# Mutational analysis of a nanobody designed against an actinomycete methyltransferase

The target was a methyltransferase from Actinomycetes, or possibly one domain of it: MPEQDFTAYLDRRDHLGDRTSLYRAVAAHTGARRVLYPGSYLDLAPSTVWPDVTYLDADARARRAFQGSDATALAARRKEYPEHPRITFVPGDYTRTLAELPEAEWDLVLSLYAGPVSEHATRCLRPGGWLLANNSHADAGLAHLDPRYRLAAVLHLDPGRDPGRPRLTTDDLDRCLQPKRPPHPTREQLHAAGSGTAYTHPATAYLFRLHSPAHGR

The starting nanobody, numbered sequentially along its chain, was: EVQLLESGGGEVQPGGSLRLSCAASGFTISDNPMSWYRQAPGKQREWVSTILYRGMKLYAESVKGRFTISRDNAKNTLYLQMSSLRAEDTAVYYCATTLSTVIVVGSEESFEYWGQGTLVTVKP

This is the structural model for those sequences.
């Protein structure tokens, strides 16, 4: 049963709504090659899209899966790039571990279903790098309040068995983070709630760009 | 044909410093993860530090702030600069690497190739 955990997890995600399609659209838009995924659990799909992924998770099941299986071989069966996958798993609590990682070494951070990742991971992004966040644990809202980020695009993923291509749009972005019940929550309110705000036109995921000093406001 | 040769061990007083070296051949250290492990008499081997192919450096909690991992790519050599040494740092120190592209940090199972070790003794 050495690779069953990754395979079962990936197959369930492909069946319910293709995260891999979401990652493809992000890859095409950003040109990212080195990806950081705090709170990744068993989602190995980024390694089918990007050649260099660093995964962080405190869950012992994730650690055991990376120790006990050939994650490179699993990713290589589905990869969409010519390089050999490079996969690093860092066990631990990302709120502490991210402070020990190098600054400005990653092109893209994935903040999906994990928590306030943006507050801890932003130091790891290169200037002009990207944050992909969903609304689950409020990180899209927290990133929206963070003056270092600009919302650059949103992604919509059609539900169903025949997944449509995700639509990445760069227009009319403000309404995708407009609360159904104004005013906009404060940072403190988002932390206290621990969950995403109800927005008038929610997106599947929100793509933020970290300001570059050469292209800053 | 991968070979790792540690050197630089010896006796030192508490609070002292040593620099360990690990000369590598048969592969390029800049392309592969490198780790230090140590084993005290009667104890299990424990992780000390890892440097990844991109230069990311990670340390066990017991050595943070006292030990620094580094490498010289031109000499194909890994280093461990140890300072503020304590009696509990007495151990045989090993360097390790793998040609695999999957790493679980802190897991010795990730590493295929090991040196013979160099003894560090911190006097009581």
């Amino acid at each position: 049963m050495p690779e069953q955990d990754f395979t079962a997890y990936l197959d369930r995600r492909d069946h319910l709504g293709d995260r891999t399609s979401l990652y493809r659209a992000v890859a095409a838009h950003t040109g990212a090659r080195r990806v950081l995924y705090p709170g990744s659990y068993l989602d190995l799909a980024p390694s089918t899209v990007w050649p260099d992924v660093t995964y962080l998770d405190a869950d012992a099941r994730a650690r055991r899966a990376f120790q006990g299986s050939d994650a490179t071989a699993l990713a290589a069966r589905r990869k969409e790039y010519p390089e050999h996958p490079r996969i690093t798993f860092v066990p631990g609590d990302y709120t502490r571990t991210l402070a020990e990682l190098p600054e400005a070494e990653w092109d893209l951070v994935l903040s999906l279903y994990a928590g306030p990742v943006s507050e801890h991971a932003t130091r790891c992004l290169r200037p002009g790098g990207w944050l992909l966040a969903n609304n689950s644990h409020a990180d899209a809202g927290l990133a929206h309040l963070d003056p270092r980020y600009r919302l650059a695009a949103v992604l919509h993923l059609d539900p169903g068995r025949d997944p449509g291509r995700p639509r990445l749009t760069t227009d009319d972005l403000d309404r995708c983070l407009q609360p159904k019940r104004p005013p906009h929550p404060t940072r403190e309110q988002l932390h206290a709630a621990g969950s995403g705000t109800a927005y008038t036109h929610p997106a599947t995921a929100y793509l933020f760009r970290l300001h570059s000093p050469a292209h800053g406001r | 044909e991968v070979q790792l040769l540690e050197s630089g061990g010896g006796e030192v007083q508490p609070g002292g410093s040593l620099r360990l070296s690990c000369a590598a051949s048969g592969f390029t250290i800049s392309d592969n993860p490198m780790s230090w492990y140590r084993q005290a008499p009667g104890k299990q081997r424990e992780w000390v530090s890892t440097i990844l192919y991109r230069g990311m450096k990670l340390y066990a909690e017991s050595v943070k702030g006292r030990f620094t991992i580094s490498r010289d790519n031109a000499k194909n050599t890994l280093y461990l600069q140890m300072s503020s040494l304590r009696a509990e740092d007495t151990a045989v120190y090993y360097c390790a690497t793998t040609l695999s592209t999957v790493i679980v940090v802190g897991s010795e199972e990730s590493f295929e190739y090991w040196g013979q070790g160099t003894l560090v003794t911190v006097k009581p």

All structures and outcomes described here were predicted computationally, and binding was never measured.

## 1. R54G and T101V

In the starting nanobody, Arg54 of CDR2 formed a salt bridge with target Asp52 but lay against target Arg34. Thr101 of CDR3 hydrogen-bonded to the target's Thr72 and the backbones of Pro85 and Ile87, and touched Arg86.

The double mutant scored above the start and became the template for further mutation. Gly54 only grazed Arg34, while Val101 kept the Ile87 bond and rested against Thr72 and Pro85. Relief of repulsion between the arginines may have helped, although neither mutation was tested alone.

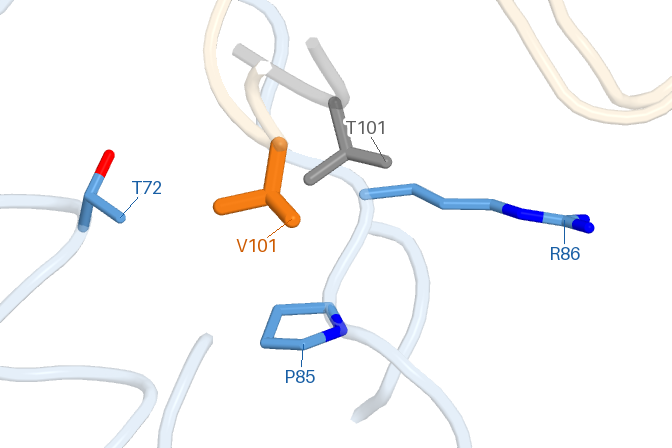
T101V, with the old side chain in gray, the new in orange, and target Thr72, Pro85 and Arg86 in blue. Only one of the repeated predictions is pictured each time, with dashes for its possible hydrogen bonds; the text goes by what most predictions agree on, which may be fewer bonds.

## 2. Y53W, G54R, I103L and V104T

Binder Tyr53 contacted target Arg86 and the Ile87 backbone, and Gly54 lay near target Arg34. In CDR3, Ile103 paired its backbone with target Ile87 and Phe89 and touched Thr88, while Val104 met target Phe66, Gln67, Phe89 and Pro91.

The modelled interaction got weaker, and the template was kept. Trp53 lacked the Ile87 bond, Arg54 again faced both Asp52 and Arg34, Leu103 lost Thr88, and Thr104 lost Phe66 and Gln67. Renewed repulsion and poorer hydrophobic packing were both plausible causes.

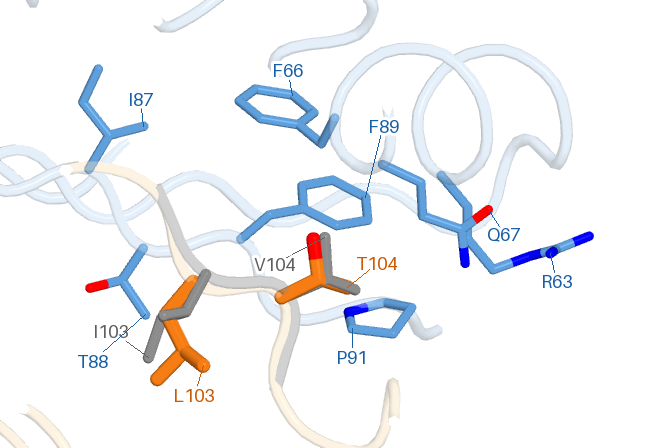
V104T and I103L near target Phe66, Gln67, Thr88 and Phe89.

## 3. G55R, M56R and V102L

Binder Gly55 had no lasting contact, Met56 lay against target Pro102 and Trp106, and Val102 touched target Ala71, Thr72 and Ile87.

Together the mutations gave a predicted gain and were carried forward. Both new arginines formed salt bridges with target Glu105. Arg56 also paired with target Asp52 and preserved the methionine's packing, despite approaching target Arg34. Leu102 exchanged Ala71 for target Phe66. Charge complementarity probably contributed, though the leucine's share could not be separated.

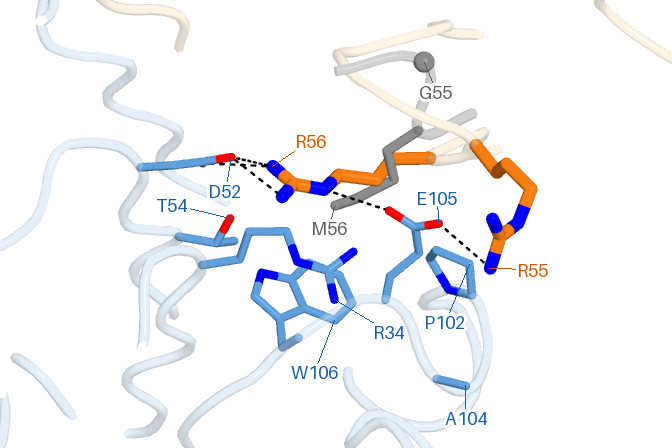
M56R and G55R near target Arg34, Asp52, Glu105 and Trp106.

## 4. P33A, L58Y, V101T and E112D

Binder Pro33 and Glu112 made no persistent contacts. Leu58 touched target Leu101, and binder Val101 met target Thr72, Pro85 and the Ile87 backbone.

The modelled interface improved, making this design the template. The larger Tyr58 reached target Val90 as well as Leu101, and Thr101 recovered its Pro85 hydrogen bond and Arg86 contact. Ala33 and Asp112 remained uninvolved. Binder Tyr53 and Arg55 gained hydrogen bonds to target Asp52 and the Ala104 backbone, respectively. These additions may have outweighed some lost CDR3 packing.

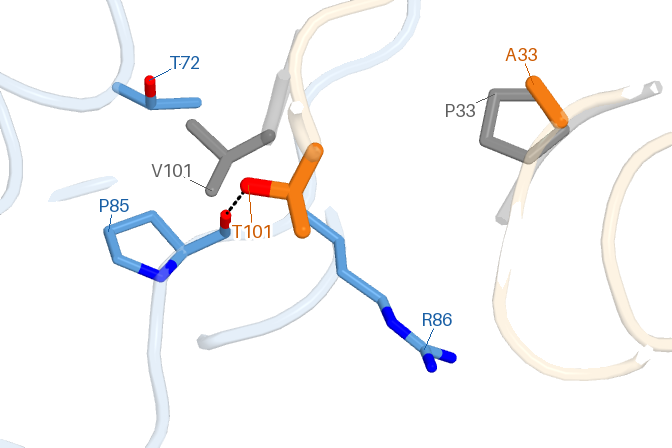
V101T and P33A, shown with target Thr72, Pro85 and Arg86.

## 5. Y53N, R55K and V105L

Binder Tyr53 hydrogen-bonded to target Asp52 and leaned on Arg86. Arg55 engaged target Glu105 and the backbones of Glu103 and Ala104, while Val105 met the target's Phe89 backbone and Val90.

This design scored below the template and was dropped. Asn53 bonded to Arg86 instead of Asp52, Leu105 preserved the valine's contacts, and Lys55 found no stable partner. Positive charge alone seemed insufficient at position 55, perhaps because lysine lacks arginine's broad array of hydrogen-bond donors.

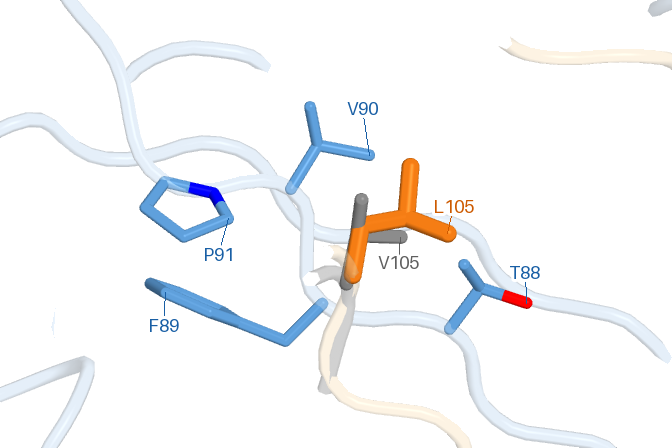
V105L beside target Thr88, Phe89, Val90 and Pro91.

## 6. R55Y and E109H

These mutations replaced binder Arg55, which held the target segment from Glu103 to Glu105, and Glu109, which only brushed target Gln67.

A large predicted loss followed, and neither was retained. The new residues made no sustained contacts, and binder Tyr53 lost its bond to target Asp52. Because Glu109 had been peripheral, removal of the arginine was the likelier cause.

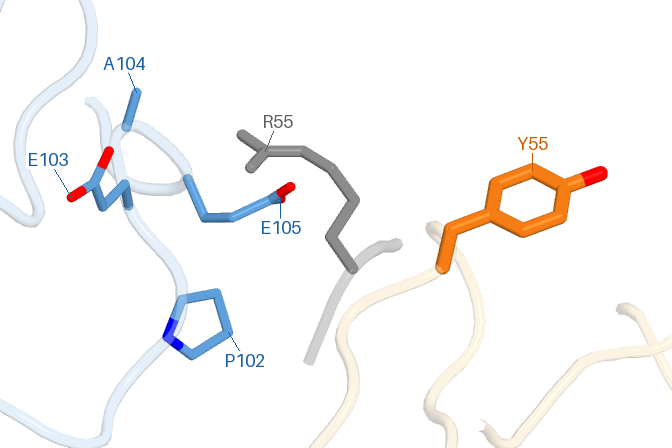
R55Y beside target Pro102, Glu103, Ala104 and Glu105.

## 7. R55Y, L102F, I103V and V105F

Arg55, the binder's link to target Glu103 through Glu105, was mutated alongside three CDR3 residues. Leu102 had touched target Asp70, Ala71 and Ile87, while Ile103 and Val105 had paired with the target strand containing Phe89.

The combination was computed to be highly unfavorable and was discarded. The nanobody could not be placed reliably, so no contacts explained the result. Bulky phenylalanines might have compounded the loss of Arg55.

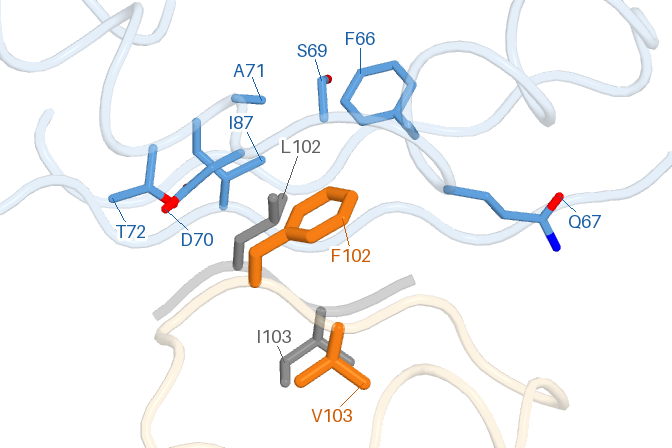
L102F and I103V near target Phe66, Asp70, Ala71 and Ile87.

## 8. R56L and K57I

Binder Arg56 formed salt bridges with target Asp52 and Glu105 and rested on Trp106. Its neighbor Lys57 had no regular partner.

The modelled interface deteriorated sharply, leaving the template in place. Leu56 touched target Pro102 and Trp106 but could not form salt bridges, and binder Arg55 lost its bonds to the target backbone. Hydrophobic contact apparently could not replace this polar network.

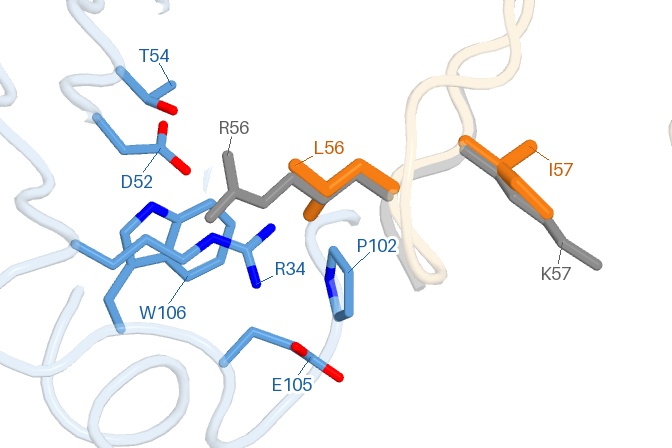
R56L and K57I with target Asp52, Pro102, Glu105 and Trp106.

## 9. Y53K, R56Y, Y58N and E109S

In the template, Tyr53 contacted target Asp52 and Arg86, and Arg56 bridged target Asp52 and Glu105. Tyr58 covered target Val90 and Leu101, while Glu109 skimmed target Gln67.

The design scored far below the template and was set aside. Lys53 brought positive charge near Arg86, Tyr56 lay against target Val90, Leu101 and Pro102, Asn58 made only glancing contacts, and Ser109 had none. Repulsion, missing salt bridges and reduced packing could all have contributed.

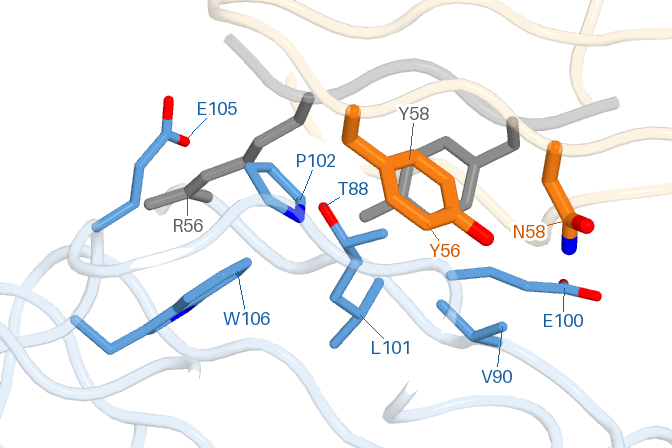
R56Y and Y58N near target Val90, Leu101, Pro102 and Glu105.

## 10. V104G and V105Y

Binder Val104 sat against target Phe66, Gln67 and Phe89. Val105 hydrogen-bonded to the Phe89 backbone and touched target Val90.

The modelled interaction became much weaker, so both valines were kept. No dependable binding geometry emerged, leaving the cause uncertain. Glycine would remove packing and loosen the paired strand, while tyrosine might not fit at position 105.

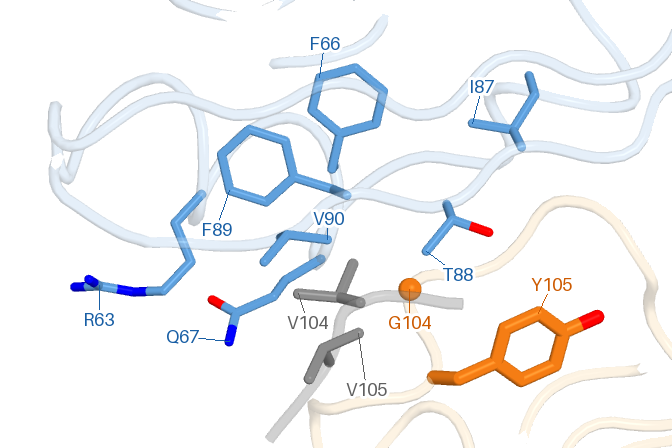
V105Y and V104G laid onto the template's pose, near target Phe66, Gln67, Phe89 and Val90.

## 11. Y53Q and R56K

Both binder residues had engaged target Asp52, Tyr53 by a hydrogen bond and Arg56 by a salt bridge. Arg56 had also paired with target Glu105.

Although charge was conserved, the predicted loss was large and the template stood. Gln53 bonded to target Arg86. Lys56 kept the salt bridge to Asp52 but not to Glu105, and binder Arg55 released the target backbone. Lysine seemed unable to span both carboxylates, though Y53Q may also have mattered.

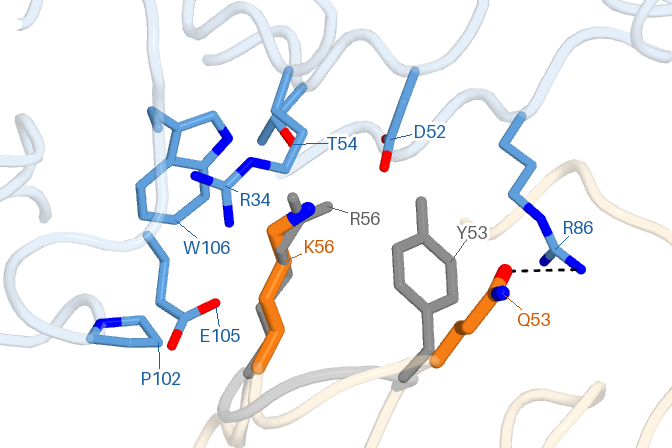
R56K and Y53Q with target Asp52, Arg86, Glu105 and Trp106.

## 12. G54Y and R56N

Binder Gly54 had only marginal contact with target Glu105, whereas Arg56 engaged that residue, Asp52 and Trp106.

This pair was computed to be strongly unfavorable and was not adopted. Tyr54 lay against target Arg34, Asn56 touched only target Pro102, and binder Arg55 again lost its bonds to the target backbone. A short, neutral side chain was probably a poor match for the acidic site.

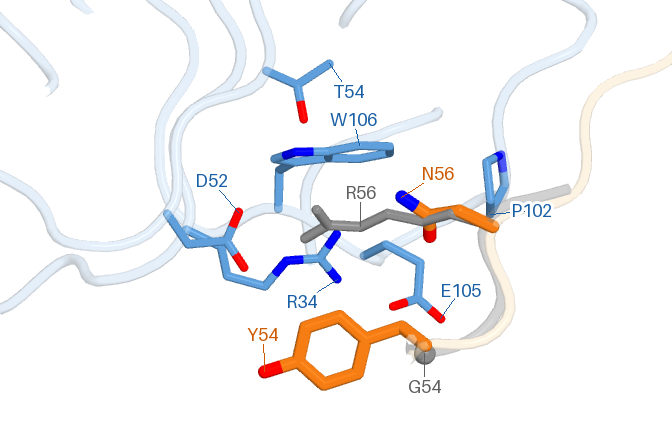
R56N and G54Y near target Arg34, Asp52, Pro102 and Glu105.

## 13. R56E and V105T

R56E reversed the binder's charge between target Asp52 and Glu105. V105T introduced a hydroxyl where valine had touched target Val90.

The modelled interface deteriorated markedly, and the template was retained. Glu56 formed a salt bridge with target Arg34, while Thr105 kept its backbone bond but lost Val90. The new ion pair apparently did not compensate for the interactions given up.

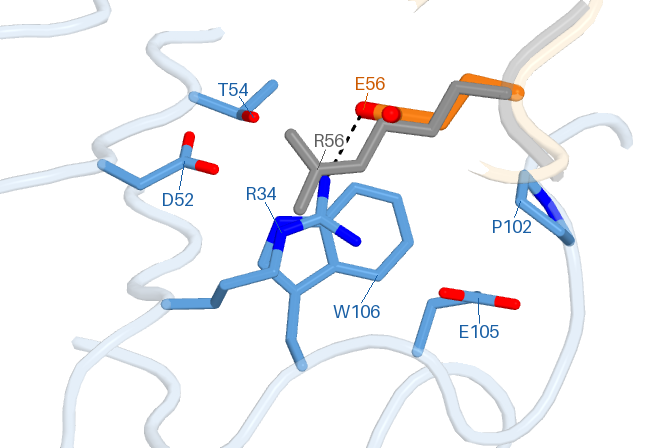
R56E among target Arg34, Asp52, Glu105 and Trp106.

## 14. Y53F, R56S, Y58L and L102D

Binder Tyr53 and Arg56 had shared target Asp52, with Arg56 also reaching Glu105. Tyr58 had covered target Val90 and Leu101, and binder Leu102 had met target Asp70, Ala71 and Ile87.

Scoring far below the template, this design was also discarded. Phe53 retained only target Arg86, Ser56 touched only target Pro102, and Leu58 preserved the tyrosine's contacts. Asp102 bonded to the target backbone at Ala71 and Thr72 but approached Asp70. Lost salt bridges and new repulsion were likely contributors.

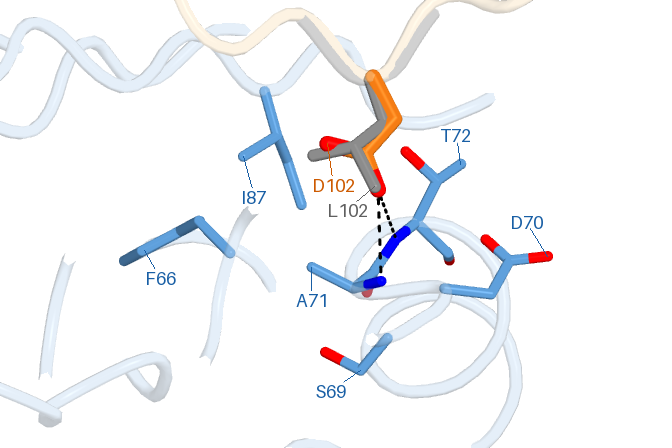
L102D near target Asp70, Ala71, Thr72 and Ile87.

## 15. T28A, N32H and K57T

Thr28 and Asn32 in CDR1 and Lys57 in CDR2 had no consistent contact with the target.

The modelled interaction was essentially unchanged, and the template was kept. Ala28 and His32 remained uninvolved, and Thr57 only grazed target Glu100. Binder Tyr53 lost its hydrogen bond to target Asp52, suggesting that this bond was dispensable.

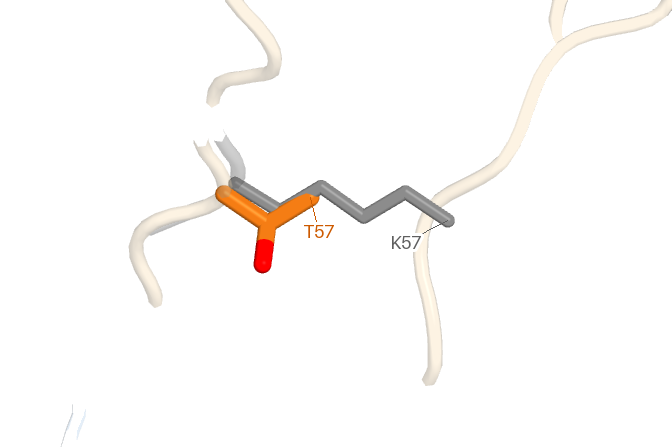
K57T, with no target residue close enough to be drawn.

## What the predictions favored

Design 4 was the best overall and scored far above the starting nanobody. It carried P33A, R54G, G55R, M56R, L58Y, V102L and E112D: EVQLLESGGGEVQPGGSLRLSCAASGFTISDNAMSWYRQAPGKQREWVSTILYGRRKYYAESVKGRFTISRDNAKNTLYLQMSSLRAEDTAVYYCATTLSTLIVVGSEESFDYWGQGTLVTVKP

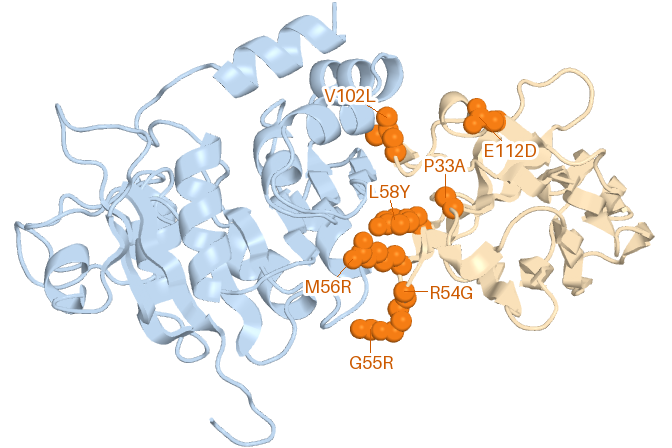
The final complex, with the target in pale blue, the binder in pale orange and side chains differing from the start as orange spheres.

The predictions favored a CDR3 whose backbone paired with target Ile87 and Phe89 through binder positions 101, 103 and 105. Aliphatic side chains at positions 102 to 105 suited this surface, with Val104 against target Phe66 and Phe89. Both threonine and valine at position 101 appeared in improved designs.

In CDR2, the predictions favored arginine at both 55 and 56, the first engaging target Glu105 and the adjacent backbone, the second spanning target Asp52 and Glu105. Every design replacing either scored lower, even with lysine, although each carried other mutations. Tyrosines at 53 and 58 supplied flanking packing, and glycine sufficed at 54.

Features to avoid, judged from combined mutations, were like charges beside target Arg34, Arg86 or Asp70 without enough compensating interactions, and aromatic, polar or glycine residues at binder positions 102 to 105.